# Designing a nanobody against a Nocardioides HPr protein

The target is an HPr family phosphocarrier protein from Nocardioides.

Target sequence: MTPKRSALGEPEPEPDEPGPSDQGGSASPTHASVTLTLINPTGLHARPAAQLATALGQLDAEVVVAANGRTADGASSLELLTLGTEQGSEITVSASGPDAQRAVDTARTLVEDGFGELEQDQPAT

Starting nanobody, numbered sequentially along the chain: QVQLVQSGGGLVQAGGSLRLSCAASVRLSRLYFVGWYRQAPGKQRELVADINLDDKTYYADSGKGRFTISRDNAKNTVYLQMNRLKPEDTAVYYCHALIRDPNAEWAWGQGTQVTVSS

In silico complex, binder last:
Amino acid sequence: MTPKRSALGEPEPEPDEPGPSDQGGSASPTHASVTLTLINPTGLHARPAAQLATALGQLDAEVVVAANGRTADGASSLELLTLGTEQGSEITVSASGPDAQRAVDTARTLVEDGFGELEQDQPAT
Amino acid sequence: QVQLVQSGGGLVQAGGSLRLSCAASVRLSRLYFVGWYRQAPGKQRELVADINLDDKTYYADSGKGRFTISRDNAKNTVYLQMNRLKPEDTAVYYCHALIRDPNAEWAWGQGTQVTVSS
Repeated sequence: MTPKRSALGEPEPEPDEPGPSDQGGSASPTHASVTLTLINPTGLHARPAAQLATALGQLDAEVVVAANGRTADGASSLELLTLGTEQGSEITVSASGPDAQRAVDTARTLVEDGFGELEQDQPAT
Repeated sequence: QVQLVQSGGGLVQAGGSLRLSCAASVRLSRLYFVGWYRQAPGKQRELVADINLDDKTYYADSGKGRFTISRDNAKNTVYLQMNRLKPEDTAVYYCHALIRDPNAEWAWGQGTQVTVSS
């Protein structure tokens, strides 16, 4: 049995609304926010800023990172550098869009790992 | 540099099961998380599930309770077990990972077609 891979008929999207994430249901998780403390030695310097921007830029969400009274587009490493953060700085990550919760979870994961700057991990090769 | 090689997938009848595999060319500890997106024709890409460095898992509501993600560190492989499949699960499933290195790049698998007939 070989599945047909050409553009086969797709099911029509049908608004079947038992009340989950629709406008008539509970509040949509299209907005999420988290405040994190940077634990890595360099804060959001070149490599951490690039890591964060790369990860966030692939998600379907608009992300704003705030620190030190400034804001930055979370998908822009250049803007993230302008926040002037260091180890111990607080940042607030605010996201909106279909991937909003995923964006905050991604940011939390990178921050908690210290952007790979903590000397706990060596490649096994 | 990092390659994600997908396997599994195919045609299955509604109510059936499939297991997708994603084998990484590096140790899984080199990846912040590994998971799957899926994309049906004419639809936006949808995150399905992932698993991070601490073995914490995420499941989208569309598959919660039916899908299970797991990892085998010895084989550098992550698995997505999909049970009680529905025609709405028909899509191309893409393994993806965020690489834990200075370049912070994403890696993507080649895609695996899953087709669930009614």

Every structure and binding effect described here is a computer prediction, not a measurement.

## Design 1: R27G/L98Y

With R27G in CDR1 and L98Y in CDR3, computed binding stays about level. One mutation removes a positive charge and the other adds an aromatic ring, but neither this design nor the starting nanobody docks reliably enough to read contacts from. The starting sequence remains the template, the best design so far and the base for the next mutations.

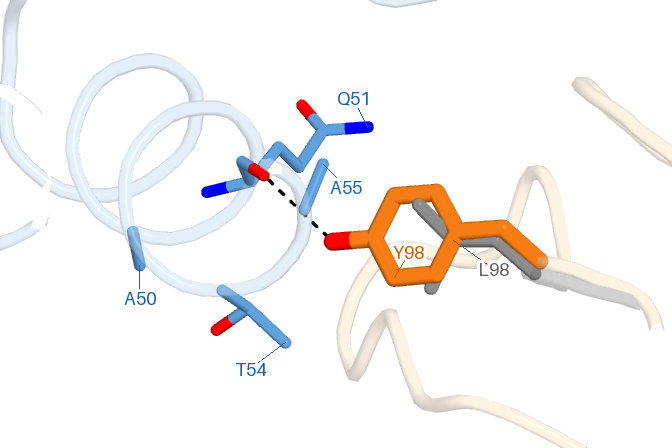
L98Y near target Ala50, Gln51, Thr54 and Ala55, with the old binder overlaid on the new pose (old side chain gray, new orange, target residues blue). Throughout, dashed lines are the polar contacts of just the one model drawn; some don't hold up in repeat predictions, and the text doesn't count them.

## Design 2: F33Y/W106Y

Computed binding goes down when F33Y in CDR1 is paired with W106Y in CDR3. The first adds a hydroxyl and the second shrinks a ring system. The pose is still uncertain, so no contact explains the drop. Neither mutation is kept.

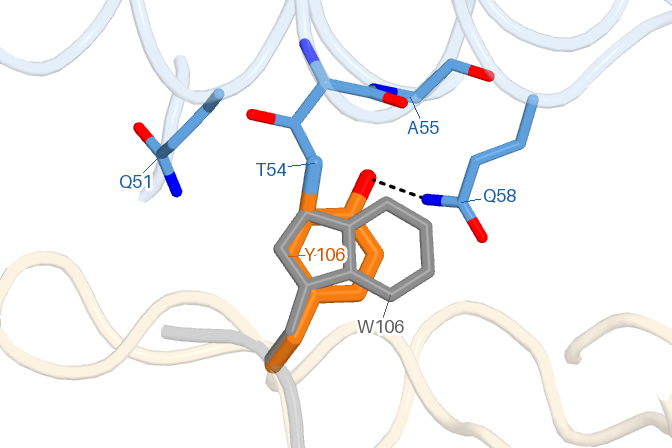
W106Y near target Gln51, Thr54, Ala55 and Gln58, with the old binder overlaid on the new pose.

## Design 3: L31I/F33M/P102A

L31I and F33M in CDR1, together with P102A in CDR3, send computed binding sharply up. A credible pose appears for the first time. The binder's Met33 rests against Asp105 on a target helix, and its Ala102 backbone hydrogen-bonds to target Gln51. Ile31 makes no consistent contact.

Flexible methionine may fit the helix better than a rigid ring, and replacing proline frees the CDR3 backbone, though no mutation can be credited alone. This design becomes the template.

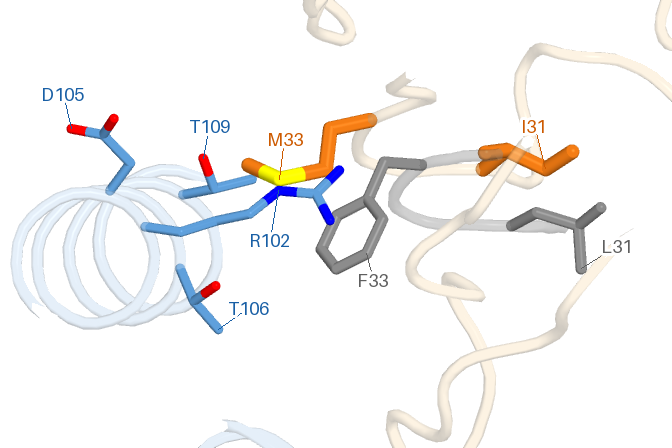
F33M and L31I with target Arg102, Asp105, Thr106 and Thr109.

## Design 4: D54E

Computed binding goes up with D54E in CDR2. Like the aspartate before it, the binder's Glu54 sits near target Glu112, so two negative charges still face each other.

The new contacts come elsewhere as the pose shifts. The binder's Met33 packs against target Thr106, its Asn52 hydrogen-bonds to target Thr109, and its Leu98 meets target Ala55. The longer side chain may give the charge enough freedom to let the nanobody settle. D54E joins the template.

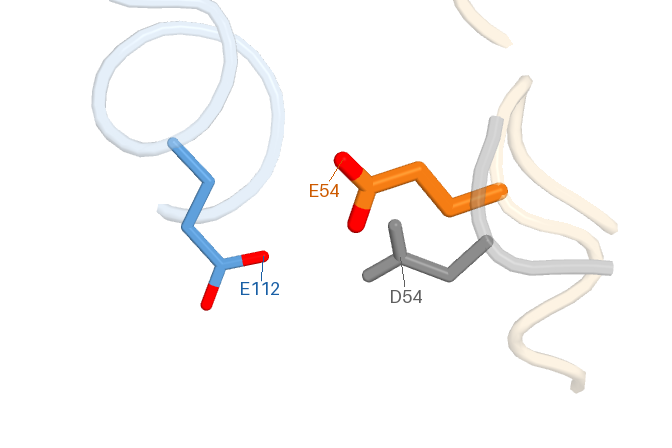
D54E beside target Glu112.

## Design 5: R30S/E54Y

Combining R30S in CDR1 with E54Y in CDR2 pushes computed binding up. Binder position 30 has no stable contact before or after. At position 54, the repulsion gives way to a tyrosine that lies against target Glu112 and hydrogen-bonds to the backbone of Glu112 and Asp113.

As the pose adjusts, the binder's framework Arg45 forms a salt bridge with target Asp99, and its Lys56 is no longer close to the positive target Arg108. A neutral ring with a hydroxyl plausibly suits this acidic patch, although Ser30 may also contribute. Both mutations enter the template.

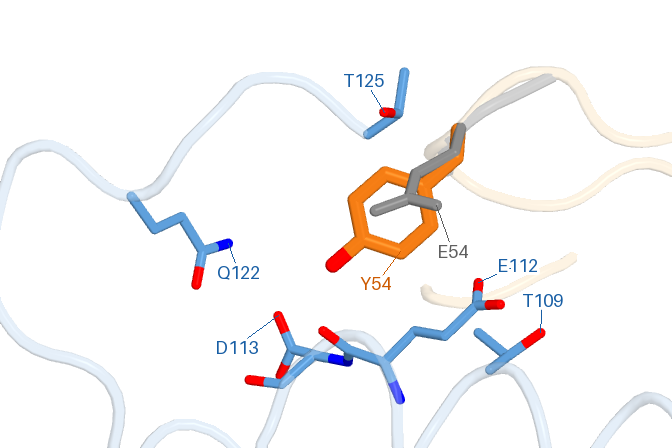
E54Y with target Thr109, Glu112, Asp113, Gln122 and Thr125, the old binder overlaid on the new pose.

## Design 6: Y32F/Y54W

Y32F in CDR1 plus Y54W in CDR2 brings computed binding down. The binder's Phe32 still covers target Thr109, Leu110 and Asp113, but lacks tyrosine's hydrogen bond to Asp113. Its Trp54 spreads over target Thr109, Glu112, Asp113 and Pro123 while giving up the bonds to the backbone.

The shift also costs binder Tyr37 its hydrogen bond to target Arg102. Extra packing apparently cannot replace the lost polar contacts, and the template keeps both tyrosines.

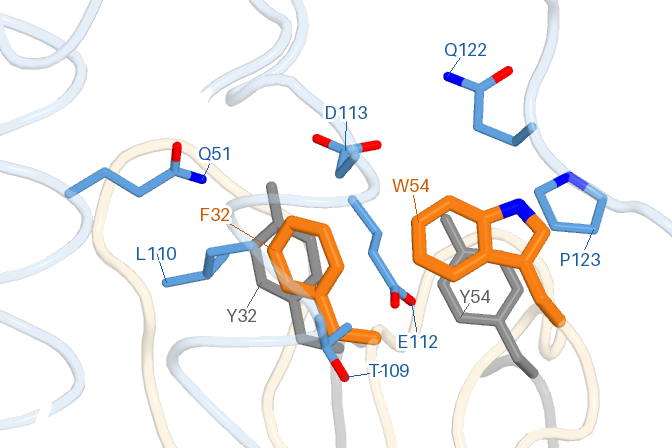
Y32F and Y54W among target residues including Thr109, Leu110, Glu112, Asp113 and Pro123.

## Design 7: D50Y/N52S

Two CDR2 mutations, D50Y and N52S, move computed binding down. In the template, the binder's Asp50 forms a salt bridge with target Arg102, despite the like charge of target Asp105 nearby. Tyr50 packs against both and hydrogen-bonds to Asp105 and the backbone of Gln101 and Arg102, but it cannot pair charges.

The binder's shorter Ser52 only grazes target Thr109, where asparagine made a hydrogen bond. These losses may outweigh what the tyrosine adds. The template is unchanged.

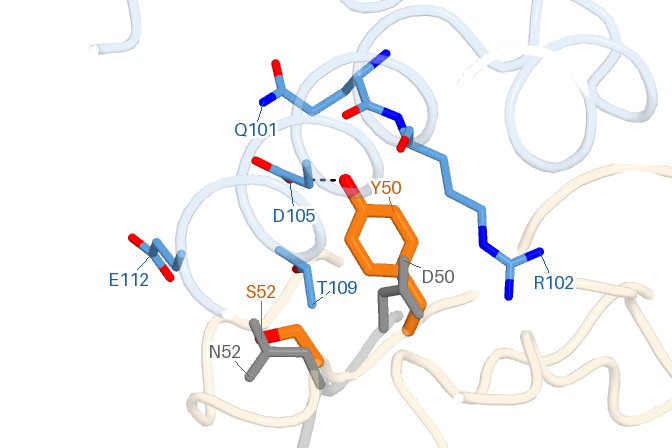
D50Y and N52S with target Gln101, Arg102, Asp105, Thr109 and Glu112.

## Design 8: L53I/R100N/A102G

Computed binding goes far down with L53I in CDR2 and R100N and A102G in CDR3. The binder's Arg100 had a salt bridge to target Asp113, whereas the short, neutral Asn100 finds no lasting partner. The backbone hydrogen bond from binder Asp101 to target Gln51 also disappears.

Binder positions 53 and 102 make only marginal contact in the template, so the missing charge pair is the likeliest cause, though glycine may also loosen the loop. All three mutations are dropped.

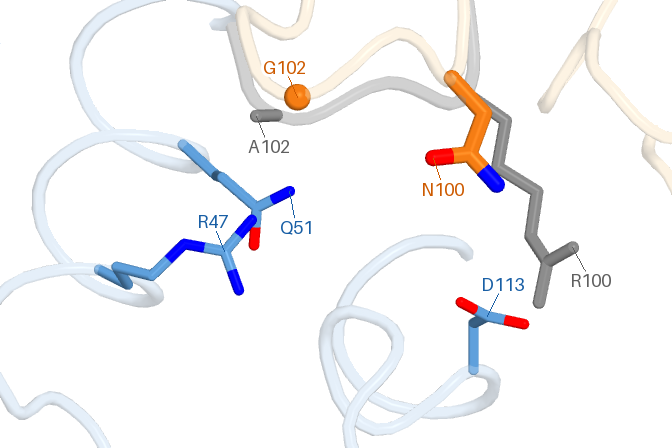
R100N and A102G with target Arg47, Gln51 and Asp113.

## Design 9: Y54D/A102P/A104G

For Y54D in CDR2 with A102P and A104G in CDR3, computed binding goes steeply down. The binder's Asp54 trades tyrosine's packing and hydrogen bonds for renewed repulsion from target Glu112. Its Gly104 loses the methyl group that rested on target Gln51.

Binder Pro102 does pack against target Arg47, but it may also constrain the loop. The shares of the loss cannot be separated, and the template stands.

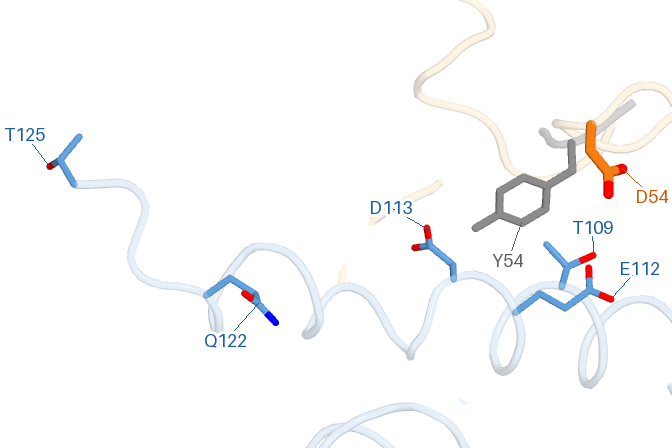
Y54D with target Thr109, Glu112, Asp113, Gln122 and Thr125.

## Design 10: D101N/A102V/W106K

Three CDR3 mutations, D101N, A102V and W106K, take computed binding a long way down. No dependable pose remains. In the template, the binder's Trp106 nestles against target Gln58, Leu59 and Arg102 and hydrogen-bonds to the backbone of Ala55.

Lysine lacks that broad surface and would bring a positive charge toward the target's arginine. That makes W106K a strong suspect, though the other two mutations could also disturb the loop. None is retained.

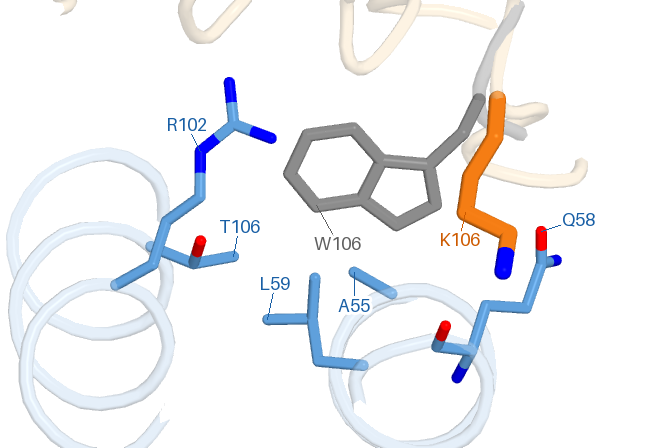
W106K overlaid on the template's pose, with target Ala55, Gln58, Leu59, Arg102 and Thr106.

## Design 11: V34G

With V34G alone, in CDR1, computed binding goes down. Valine and glycine both only brush target Arg102, and binder Met33 even gains packing on target Thr109, so the contacts do not explain the result. Valine may support the nanobody's own fold. It stays in the template.

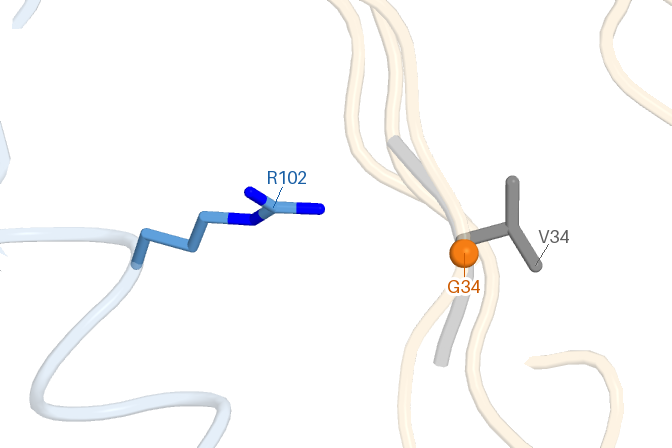
V34G near target Arg102.

## Design 12: L53I

L53I in CDR2 leaves computed binding essentially unchanged. The binder's leucine skims target Thr109 and Asp113, and isoleucine skims only Thr109. The pose shifts and the salt bridge from binder Arg45 to target Asp99 is lost, apparently at little cost.

This result also points to the CDR3 mutations as the source of the drop in design 8. The template retains Leu53.

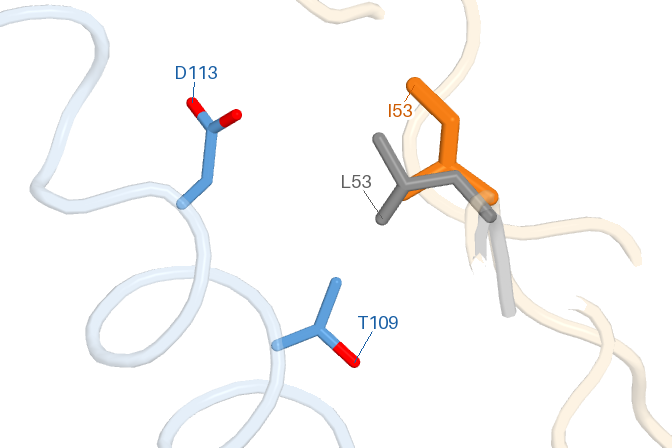
L53I near target Thr109 and Asp113.

## Design 13: H96Y

Computed binding goes sharply down with H96Y, at the base of CDR3. The binder's His96 makes hydrogen bonds with target Arg102, one involving backbone, while the larger tyrosine merely packs against it.

The damage spreads as the pose moves. Binder Tyr37 loses its hydrogen bonds to target Asp99 and Arg102, and binder Arg45 ends up near the like charge of Arg102. This polar network seems to need a compact hydrogen-bonding residue, so the template keeps histidine.

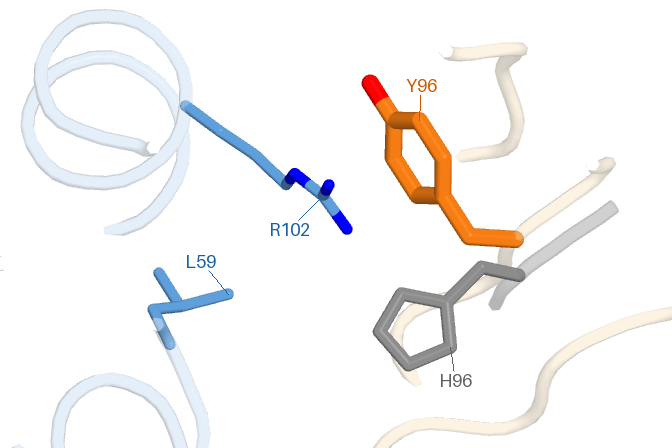
H96Y with target Leu59 and Arg102.

## Design 14: Y32K/D50E

Y32K in CDR1 and D50E in CDR2 together drive computed binding far down. The binder's Lys32 gains a salt bridge to target Asp113, but of the three residues tyrosine packed against, it still packs only on Leu110. Its Glu50 keeps the bridge to target Arg102 while pressing against the like-charged Asp105.

Two CDR3 contacts also vanish, binder Leu98 on target Ala55 and binder Asp101 with target Gln51. An added salt bridge seems poor compensation for a disturbed fit. Both mutations are discarded.

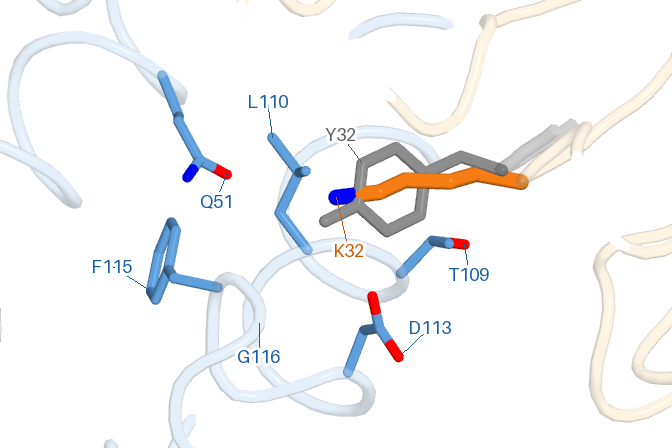
Y32K among target residues including Thr109, Leu110 and Asp113.

## Design 15: V34I/D50Y

When V34I in CDR1 accompanies D50Y in CDR2, computed binding goes down heavily. The nanobody adopts a different pose, in which its Ile34 has no steady contact and its Tyr50 packs against and hydrogen-bonds to target Glu62.

As in design 7, the salt bridge to target Arg102 is gone, which suggests that binder Asp50 helps hold the orientation. Neither case tests D50Y alone. The template stays as it is.

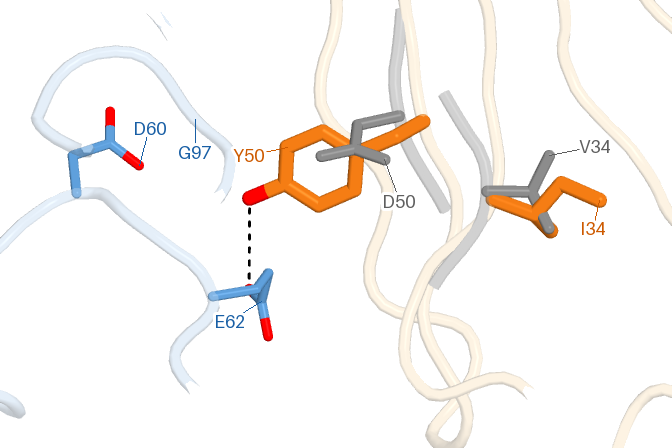
D50Y and V34I with target Asp60, Glu62 and Gly97, the old binder overlaid on the new pose.

## Design 16: G35P/H96F

The pair G35P, in CDR1, and H96F, in CDR3, sends computed binding far down. The nanobody docks differently, with its Phe96 against target Gln58 and without histidine's hydrogen bonds to target Arg102.

Binder position 35 hardly contacts Arg102 either way, but proline could distort the strand there. The result fits design 13, where another larger ring replaced His96. Neither mutation is carried forward.

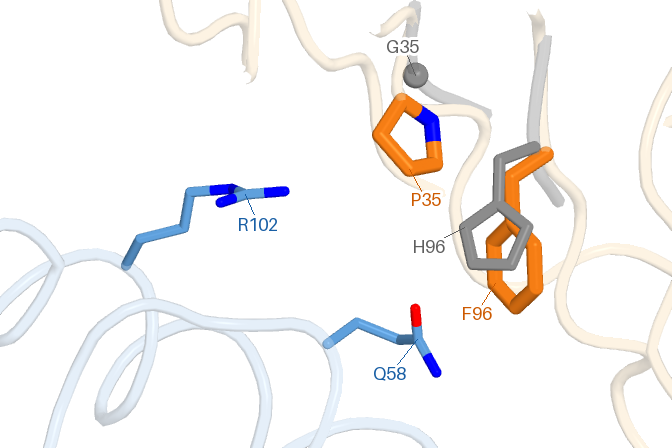
H96F and G35P with target Gln58 and Arg102, the old binder overlaid on the new pose.

## Design 17: W106E

Computed binding goes steeply down with the single CDR3 mutation W106E. The model no longer settles on a pose. Glutamate could in principle pair with target Arg102, but it cannot reproduce tryptophan's packing or its hydrogen bond to the backbone of target Ala55.

Designs with either charge at binder position 106 lose the pose, suggesting that the ring itself matters. Trp106 remains in the template.

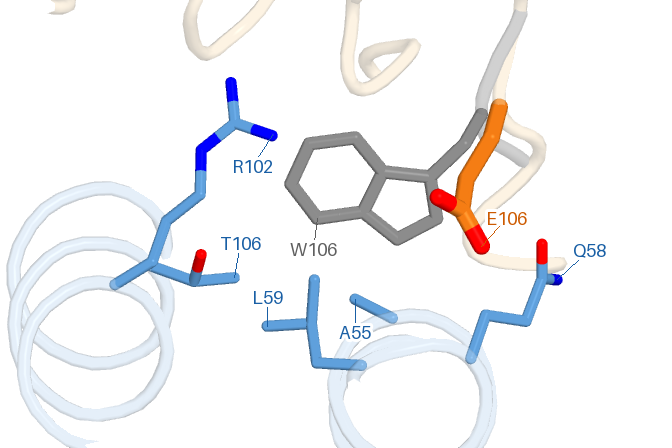
W106E overlaid on the template's pose, with target Ala55, Gln58, Leu59, Arg102 and Thr106.

## Design 18: R100W

R100W in CDR3 takes computed binding sharply down. The salt bridge to target Asp113 goes, and the tryptophan finds no stable contact. The shifted binder also loses the hydrogen bonds from its Tyr37 to target Arg102 and from its Asp101 to target Gln51.

Together with design 8, this suggests that neither a small polar group nor a large ring substitutes for arginine's charge and reach. The mutation is not kept.

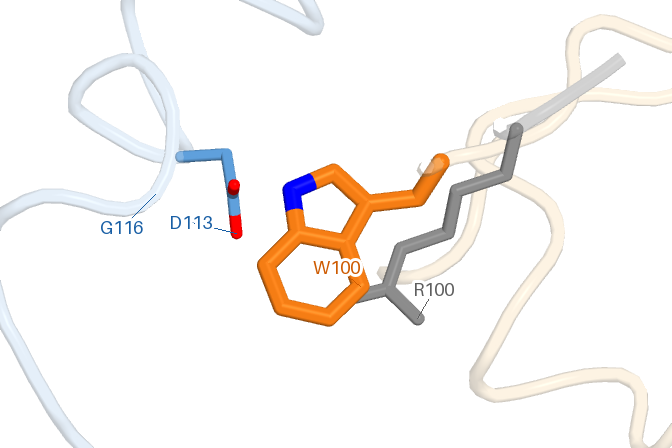
R100W near target Asp113 and Gly116.

## What this target wants from a binder

The best design overall is design 5, which carries R30S/L31I/F33M/D54Y/P102A relative to the start. Its computed binding is far higher, and its interface is predicted with confidence.

Final sequence: QVQLVQSGGGLVQAGGSLRLSCAASVRLSSIYMVGWYRQAPGKQRELVADINLYDKTYYADSGKGRFTISRDNAKNTVYLQMNRLKPEDTAVYYCHALIRDANAEWAWGQGTQVTVSS

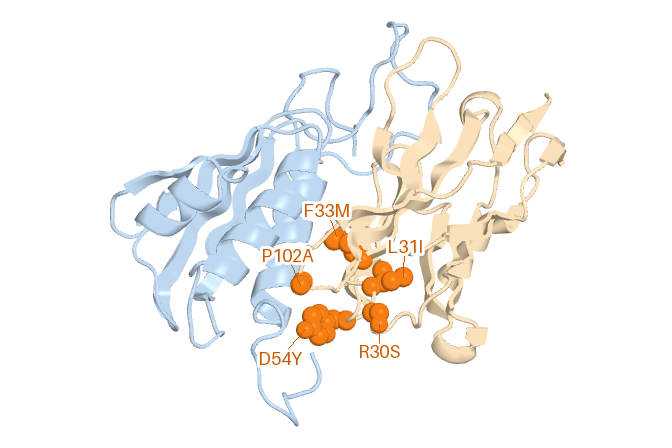
The final complex, with the target pale blue, the binder pale orange and side chains that differ from the start as orange spheres.

The predictions favor a binder that surrounds target Arg102, with a short acidic Asp50 for the salt bridge and His96 and Tyr37 for hydrogen bonds. Beside them, they favor the large ring of binder Trp106 against target Ala55, Gln58, Leu59 and Arg102.

Further along the helix that carries Arg102, the preferred binder lays a flexible Met33 on target Asp105 and Thr106, and hydrogen-bonds to target Thr109 through Asn52. At the acidic target Glu112 and Asp113, it uses tyrosines at 32 and 54, which both pack and hydrogen-bond, plus the positive Arg100 and Lys56. Its Asp101 backbone and small Ala104 meet target Gln51.

The predictions argue against an acid at binder position 54, larger rings at 96, a charged residue at 106, loss of the arginine at 100, and glycine at 34. Added packing generally fares poorly in these models when it costs a well-placed hydrogen bond or salt bridge.